A tryptophan on a helix of the target, a DUF1488 family protein from Burkholderiaceae, lies where all three binding loops of a nanobody meet, in a site rich in aromatic rings and glutamates.

Target sequence: MIMFDGVIVAAEWFDEKRYGEYRGNGMTPQQAQAWVNAVELTEIFQGISLEKAKEFAYFIARLWDEAIKQNFPDEVTRASVVLEADLGEVFVTIGEFSD

Starting nanobody: EVQLLESGGGEVQPGGSLRLSCAASGFSSSLYDMSWYRQAPGKQREWVSVIYPVDATSYAESVKGRFTISRDNAKNTLYLQMSSLRAEDTAVYYCAKGSRGFGASYDYWGQGTLVTVKP

Backbone model:
């Protein structure tokens, strides 16, 4: 995890070009943070049940929250889980999509 | 299973208009970067337009002011409204889904729809 443009991003898969496109199209740093860090667990683990994907998403969120607390102790940003139940999609990210 | 199905291509005279559609299934298209690309014979595939979450849009310079990307979330369908078409717009048009995997970009592509602008 690193600080970029005043927000926390996942350094291991951070796509700076995608982030720049989000920002250049009117997203705030906080909106761009959530969208650039977002992963969808059923894309990664094909065949996983929705229930297991939820369990993994909350587990990953807890691990990310601990890493944020350790590396950025003054930051209030946390991981979040977003569930799209109609199509069985499970997202985990750093930040919040709606802001 | 992710599927993308383009339609709406055809032959048109210069200055004409076409509307392309991309029916998406297996995912909520509003949650991803969704793009149009095109490939003319003998050329590399080139980016045309993208729509981001929260409906922010961007266009290649060659199509700005002539093409409009949009999305109907209720139908899970992406559109490209093309106007003032030129011969150089002749290409197979593809829609693409942006990836949300760890460190891997897995873009999914449709089969494409042919747009021919007559000389």
């Amino acid at each position: 995890m690193i600080m970029f443009d005043g927000v926390i991003v996942a350094a291991e898969w951070f796509d700076e070009k995608r982030y720049g496109e989000y920002r250049g199209n009117g997203m705030t740093p906080q909106q761009a943070q959530a969208w650039v860090n977002a992963v969808e667990l059923t894309e990664i683990f094909q065949g996983i049940s929705l229930e297991k994907a939820k369990e993994f998403a909350y587990f990953i969120a807890r691990l990310w929250d601990e890493a944020i607390k350790q590396n950025f102790p003054d930051e209030v940003t946390r991981a979040s889980v977003v569930l799209e139940a109609d199509l069985g999609e499970v997202f985990v990210t750093i930040g919040e999509f709606s802001d | 299973e992710v599927q993308l199905l383009e339609s709406g291509g055809g032959e048109v005279q210069p200055g004409g208009s076409l509307r392309l559609s991309c029916a998406a299934s297996g995912f909520s298209s509003s949650l991803y970067d969704m793009s149009w690309y095109r490939q003319a014979p003998g050329k590399q595939r080139e980016w045309v337009s993208v729509i981001y979450p929260v409906d922010a849009t961007s266009y290649a310079e060659s199509v700005k002011g002539r093409f409009t990307i949009s999305r109907d979330n209720a139908k899970n369908t992406l559109y490209l409204q093309m106007s003032s078409l030129r011969a150089e717009d002749t290409a197979v048009y593809y829609c693409a889904k942006g990836s949300r995997g760890f460190g891997a970009s897995y873009d999914y592509w449709g089969q494409g729809t042919l747009v021919t602008v007559k000389p």

Structures and outcomes alike come from computer prediction, with nothing measured. Numbering is sequential along each chain. Every round changes the best nanobody so far, called the parent, and changes are kept only where stated.

Problem 1. L31 in CDR1 rests against target W35, E84 and F91; Y106 in CDR3 has no steady contact. Is the L31→E, Y106→K variant a stronger or weaker binder than the parent?

Solution. Much weaker, by prediction, with no reliable pose. A carboxylate probably suits neither the rings nor target E84, though either change could be responsible.

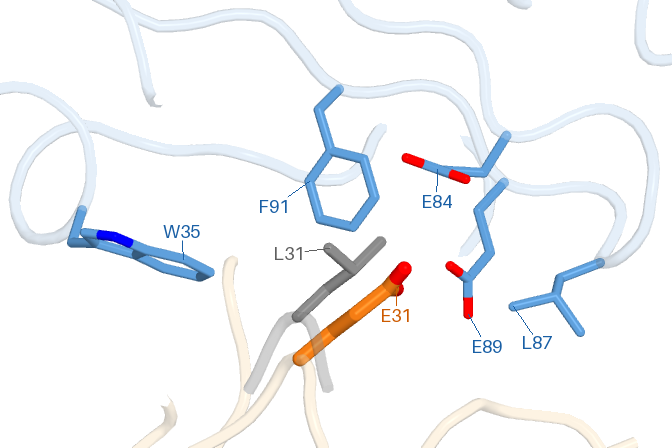
L31→E (old side chain gray, new orange) is shown with target W35, E84 and F91 (blue). Throughout, dashed lines are the polar contacts of just the one model drawn; only those that persist from model to model count as bonds in the text.

Problem 2. R100 in CDR3 lies along target W35, A38, V39 and F91, near positive R18, and hydrogen-bonds to W35, E40 and E43. Evaluate the effect of R100→H on affinity.

Solution. No discernible effect is predicted. Histidine loses those bonds but still meets target W35, A38 and F91. A new backbone bond from binder G101 to target A38 may compensate.

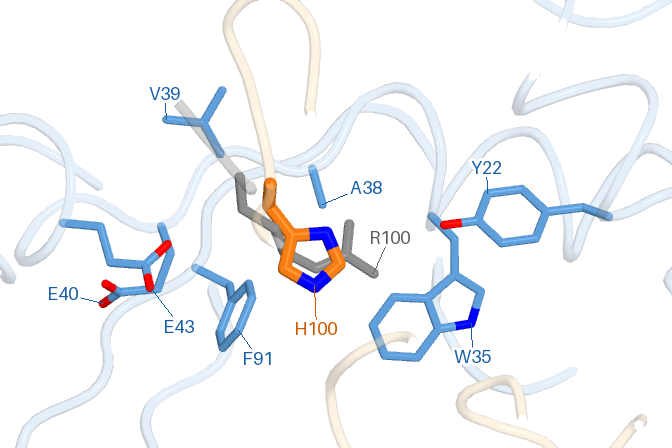
R100→H is shown with target W35, A38 and F91.

Problem 3. S99 in CDR3 hydrogen-bonds to target E43. Explain whether the S99→R variant gains or loses affinity.

Solution. It loses predicted affinity. Despite its opposite charge, arginine only grazes E43, and binder S28 and F102 each lose a contact. A short hydrogen-bonding side chain seems to fit better.

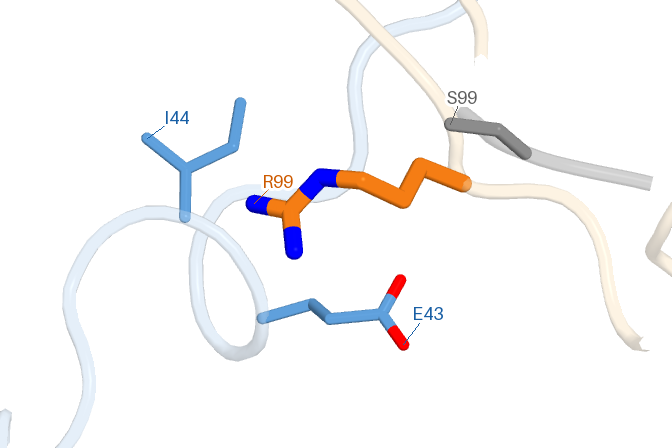
S99→R is shown with target E43 and I44.

Problem 4. S28 in CDR1 bonds to target E89 through side chain and backbone; R100 lies against target W35 and F91. Is S28→M with R100→I expected to increase affinity?

Solution. No; a large decrease is expected, and no dependable pose emerges. Both changes remove side-chain hydrogen bonding, a plausible cost that cannot be divided between them.

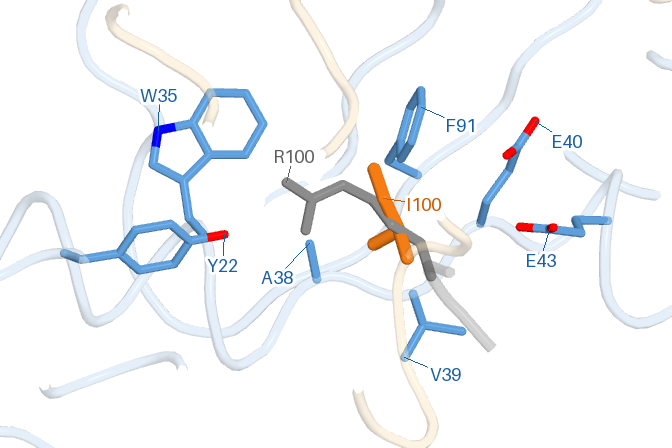
R100→I is shown with target W35, E40 and F91.

Problem 5. S28 bonds to target E89, and R100 to target W35, E40 and E43. Would S28→T with R100→H disrupt binding?

Solution. No, modelled binding looks undisturbed. Threonine keeps both bonds to E89, suggesting that either small hydroxyl residue serves. Histidine retains the packing and bonds to target R18 and E43.

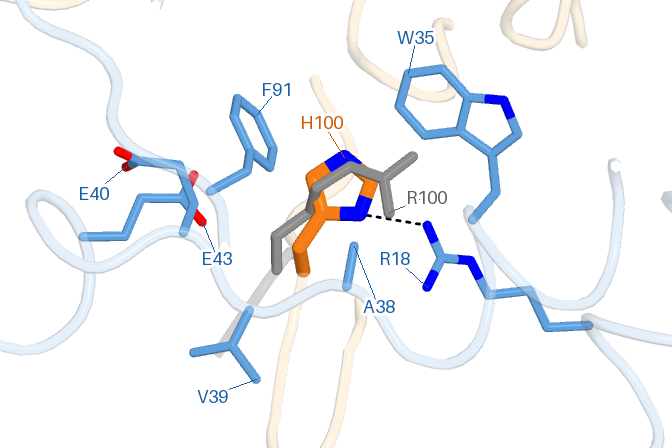
R100→H is shown with target R18, W35 and E43.

Problem 6. F27 in CDR1 only brushes target L87 and E89. Rate F27→R: helps, hurts, or neutral?

Solution. It hurts predicted binding badly, leaving the pose uncertain. Such light contacts do not explain this; the phenylalanine may support the loop's own shape.

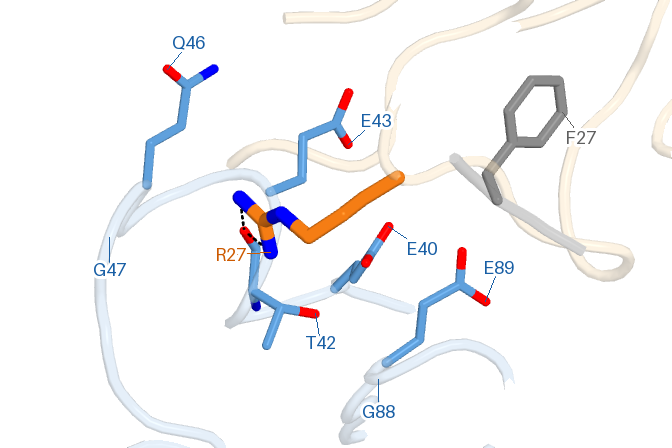
F27→R is shown with target E40, E43 and E89.

Problem 7. S105 in CDR3 makes no lasting target contact. Is the S105→G variant a stronger or weaker binder than the parent?

Solution. Stronger, by prediction, and it becomes the parent. Glycine merely skims target D15 and R18, so the benefit may come from backbone freedom that lets the loop settle.

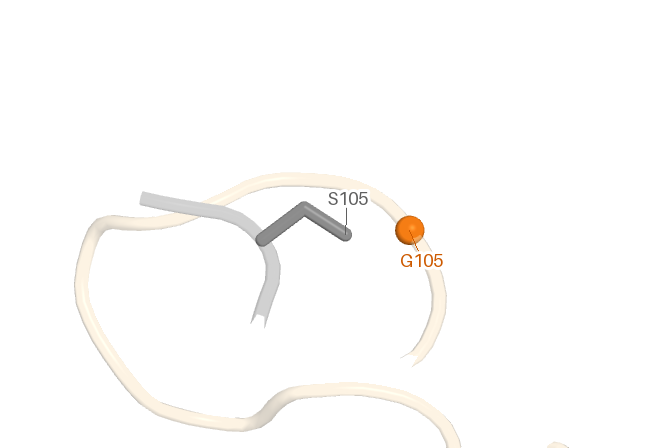
S105→G is shown with the old binder laid onto the new pose and no target residue close enough to draw.

Problem 8. In this parent, R100 lies against target W35, A38, E40 and F91 and bonds to W35, E40 and E43. Evaluate the effect of R100→H on affinity.

Solution. Computed affinity decreases. Histidine trades those bonds for one to target R18. Binder S99 and G101 lose backbone bonds, while Y32 and G101 gain other bonds. Since round 2 tolerates this change, its cost apparently depends on the surrounding loop.

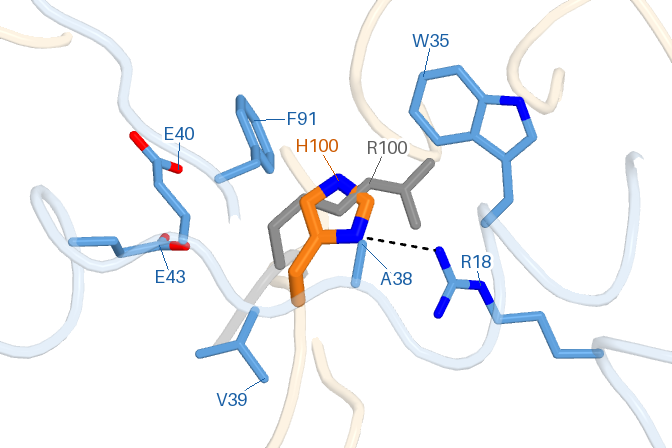
R100→H is shown with target R18, W35, E40 and E43.

Problem 9. Y32 in CDR1 bonds to target E89 and leans on F91; T57 in CDR2 grazes target N25. Explain whether the Y32→N, T57→Q variant gains or loses affinity.

Solution. It loses much predicted affinity. Asparagine makes no steady contact, whereas glutamine still grazes N25. That implicates the tyrosine's lost ring and reach, although neither change is tested alone.

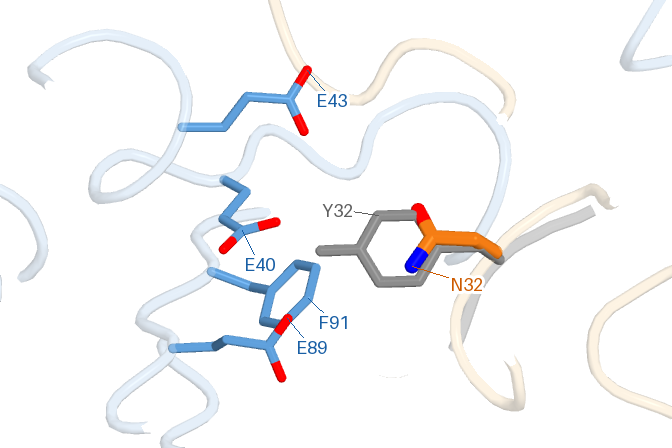
Y32→N is shown with target E89 and F91.

Problem 10. In CDR3, the G101 backbone bonds to target E43, and F102 nestles against target W13, V39 and I44. Is G101→S with F102→L expected to increase affinity?

Solution. No; a decrease is expected. Serine keeps the bond, but leucine misses V39. Leucine may fill this hydrophobic patch less well, or serine may constrain the loop.

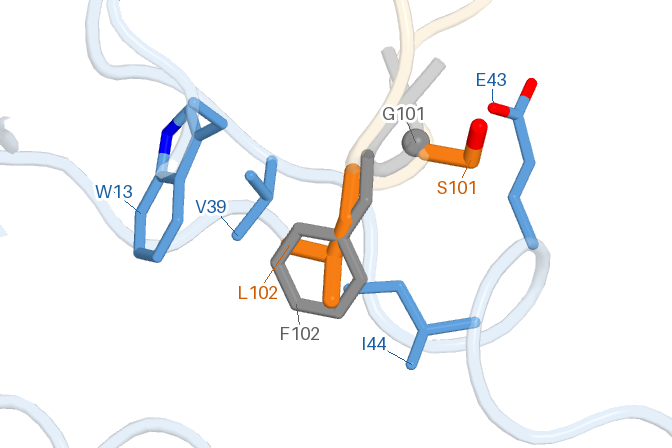
G101→S and F102→L are shown with target W13, V39, E43 and I44.

Problem 11. In CDR1, G26 brushes target L87, and L31 covers target W35, E84 and F91. Would G26→V with L31→S disrupt binding?

Solution. Yes, modelled binding is severely disrupted. Valine skims target L87 and E89, serine retains only F91, and binder S28 loses its side-chain bond to E89. As in round 1, losing leucine is a likely cause, but it is not isolated.

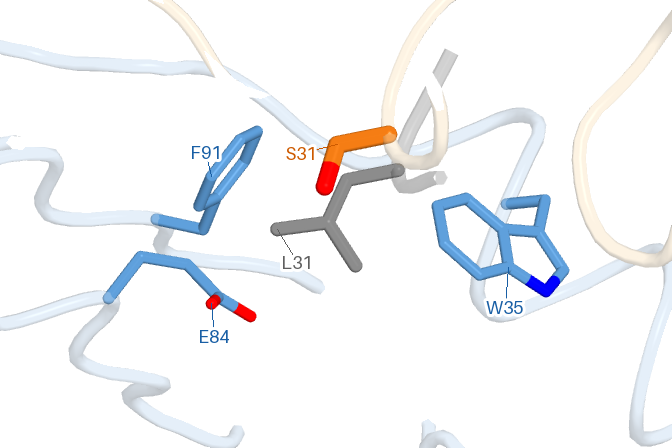
L31→S is shown with target W35, E84 and F91.

Problem 12. V54 in CDR2 rests on target M27; A104 in CDR3 grazes target D15. Rate V54→L with A104→S: helps, hurts, or neutral?

Solution. The pair helps predicted binding, and both are kept. Leucine reaches target Q31, while serine still only grazes D15. Longer reach or a hydroxyl near the carboxylate could account for the gain.

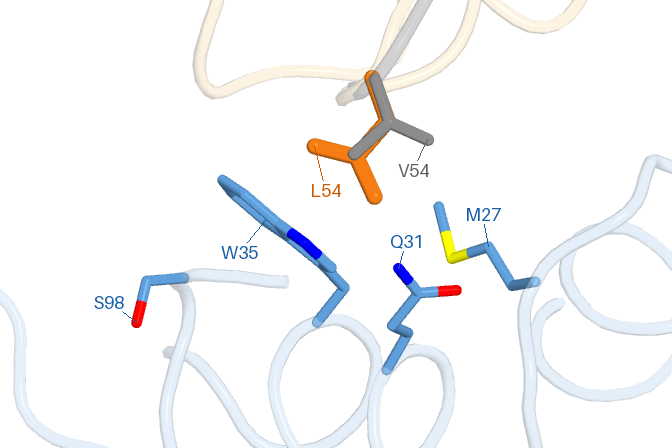
V54→L is shown with target M27, Q31 and W35.

Problem 13. S58 in CDR2 brushes target N25; R100 meets target A38 and F91 and bonds to W35, E40 and E43. Is the S58→A, R100→H variant a stronger or weaker binder than the parent?

Solution. Neither; it is predicted to be about on par. Alanine still brushes N25. Histidine packs against target W35, A38, V39 and F91 and keeps the backbone bonds to E40 and E43, while binder S104 gains a bond to target D15. Together these may offset losing arginine.

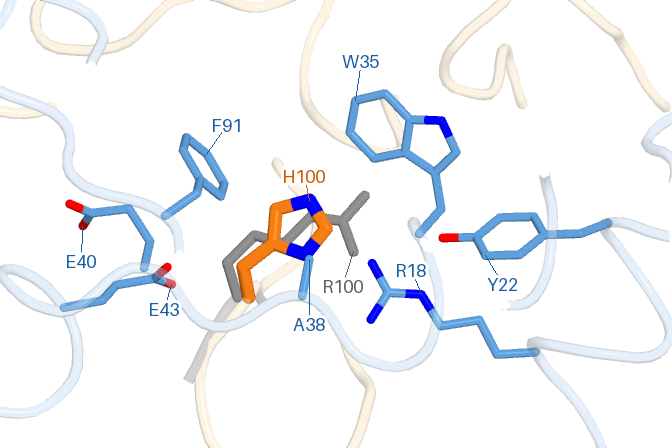
R100→H is shown with target W35, A38, E40 and E43.

Problem 14. Y52 in CDR2 bonds to target E21 and lies across E21, Y22 and N25. Evaluate the effect of Y52→F on affinity.

Solution. Computed affinity shows no discernible shift. Phenylalanine loses the bond but keeps the packing, so the ring seems to matter more than the hydroxyl.

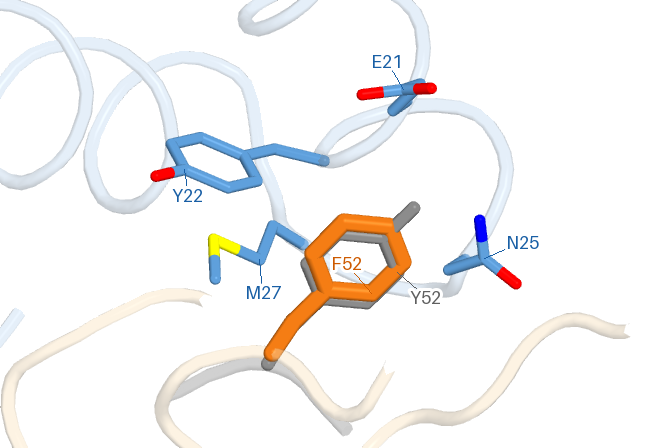
Y52→F is shown with target E21, Y22 and N25.

Problem 15. S29 in CDR1 has no steady contact; G98 in CDR3 skims target R18. Explain whether the S29→L, G98→R variant gains or loses affinity.

Solution. It gains predicted affinity, and both changes are kept. Arginine lies along target R18 and forms a salt bridge with E21, probably outweighing repulsion from R18. Binder R100 also gains a bond to target Y22 and packing against W35. Leucine finds no steady partner, making arginine the likelier, though unproven, contributor.

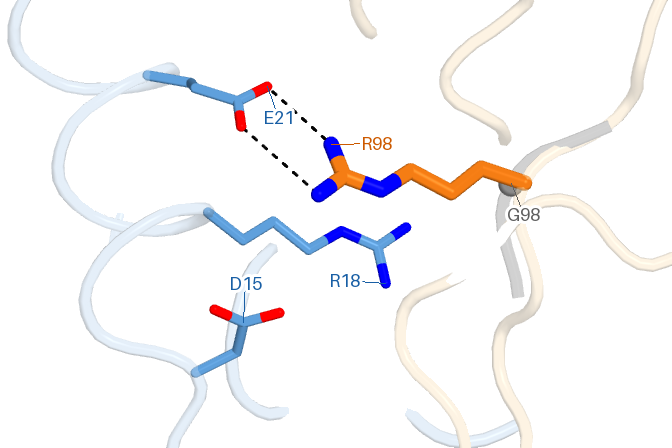
G98→R is shown with target D15, R18 and E21.

Problem 16. S28 bonds to target E89, and T57 grazes target N25. Is S28→F with T57→H expected to increase affinity?

Solution. No; a decrease is expected. Phenylalanine meets target E84, D86 and L87 but keeps only the backbone bond to E89; histidine still grazes N25. A ring among carboxylates is probably a poor substitute for a hydroxyl, though histidine may contribute.

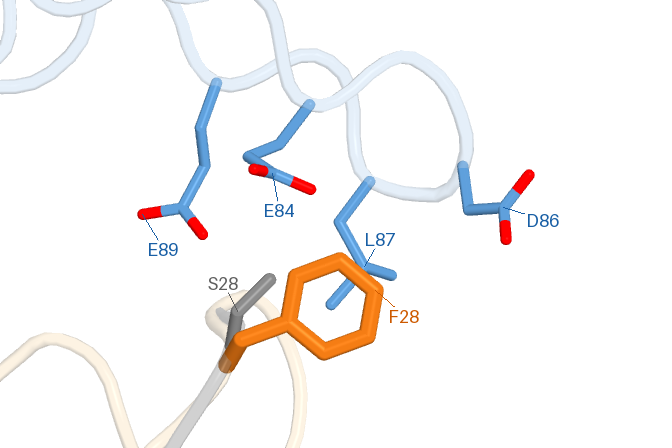
S28→F is shown with target E84, D86, L87 and E89.

The best design comes from round 15 and carries S29→L, V54→L, G98→R, A104→S and S105→G. It is predicted to bind far better than the start, with a confidently modelled interface.

Final nanobody: EVQLLESGGGEVQPGGSLRLSCAASGFSLSLYDMSWYRQAPGKQREWVSVIYPLDATSYAESVKGRFTISRDNAKNTLYLQMSSLRAEDTAVYYCAKRSRGFGSGYDYWGQGTLVTVKP

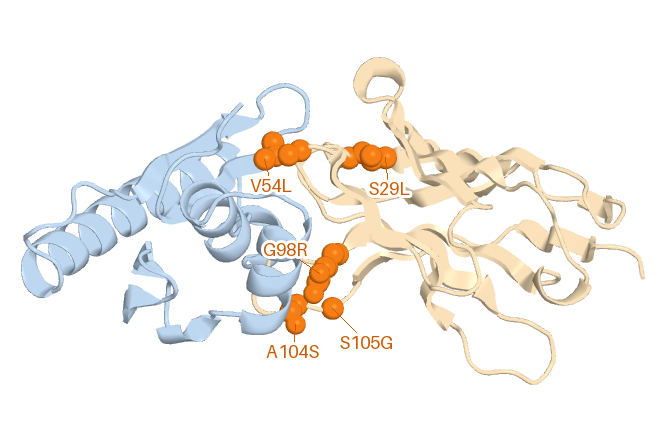
The final complex shows the target in pale blue, the binder in pale orange and the changed side chains as orange spheres.

Against this target, the predictions favor a CDR1 with a small hydroxyl residue at 28 for target E89, leucine at 31 for target W35 and F91, and tyrosine at 32 spanning E89 and F91, although this evidence comes from paired changes. In CDR2, tyrosine or phenylalanine serves at 52, and leucine at 54 is favored together with serine at 104.

In CDR3, they favor arginine at 98 (tested with leucine at 29) for target E21, serine at 99 for target E43, phenylalanine at 102 (with glycine at 101) for target W13 and I44, and glycine at 105. Arginine is safest at 100, where histidine at best matches it. They disfavor shrinking the side chains at 31 and 32, removing the hydroxyl at 28, and placing arginine at 27 or 99: even on this acidic surface, added positive charge seems to help only where it fits against a partner.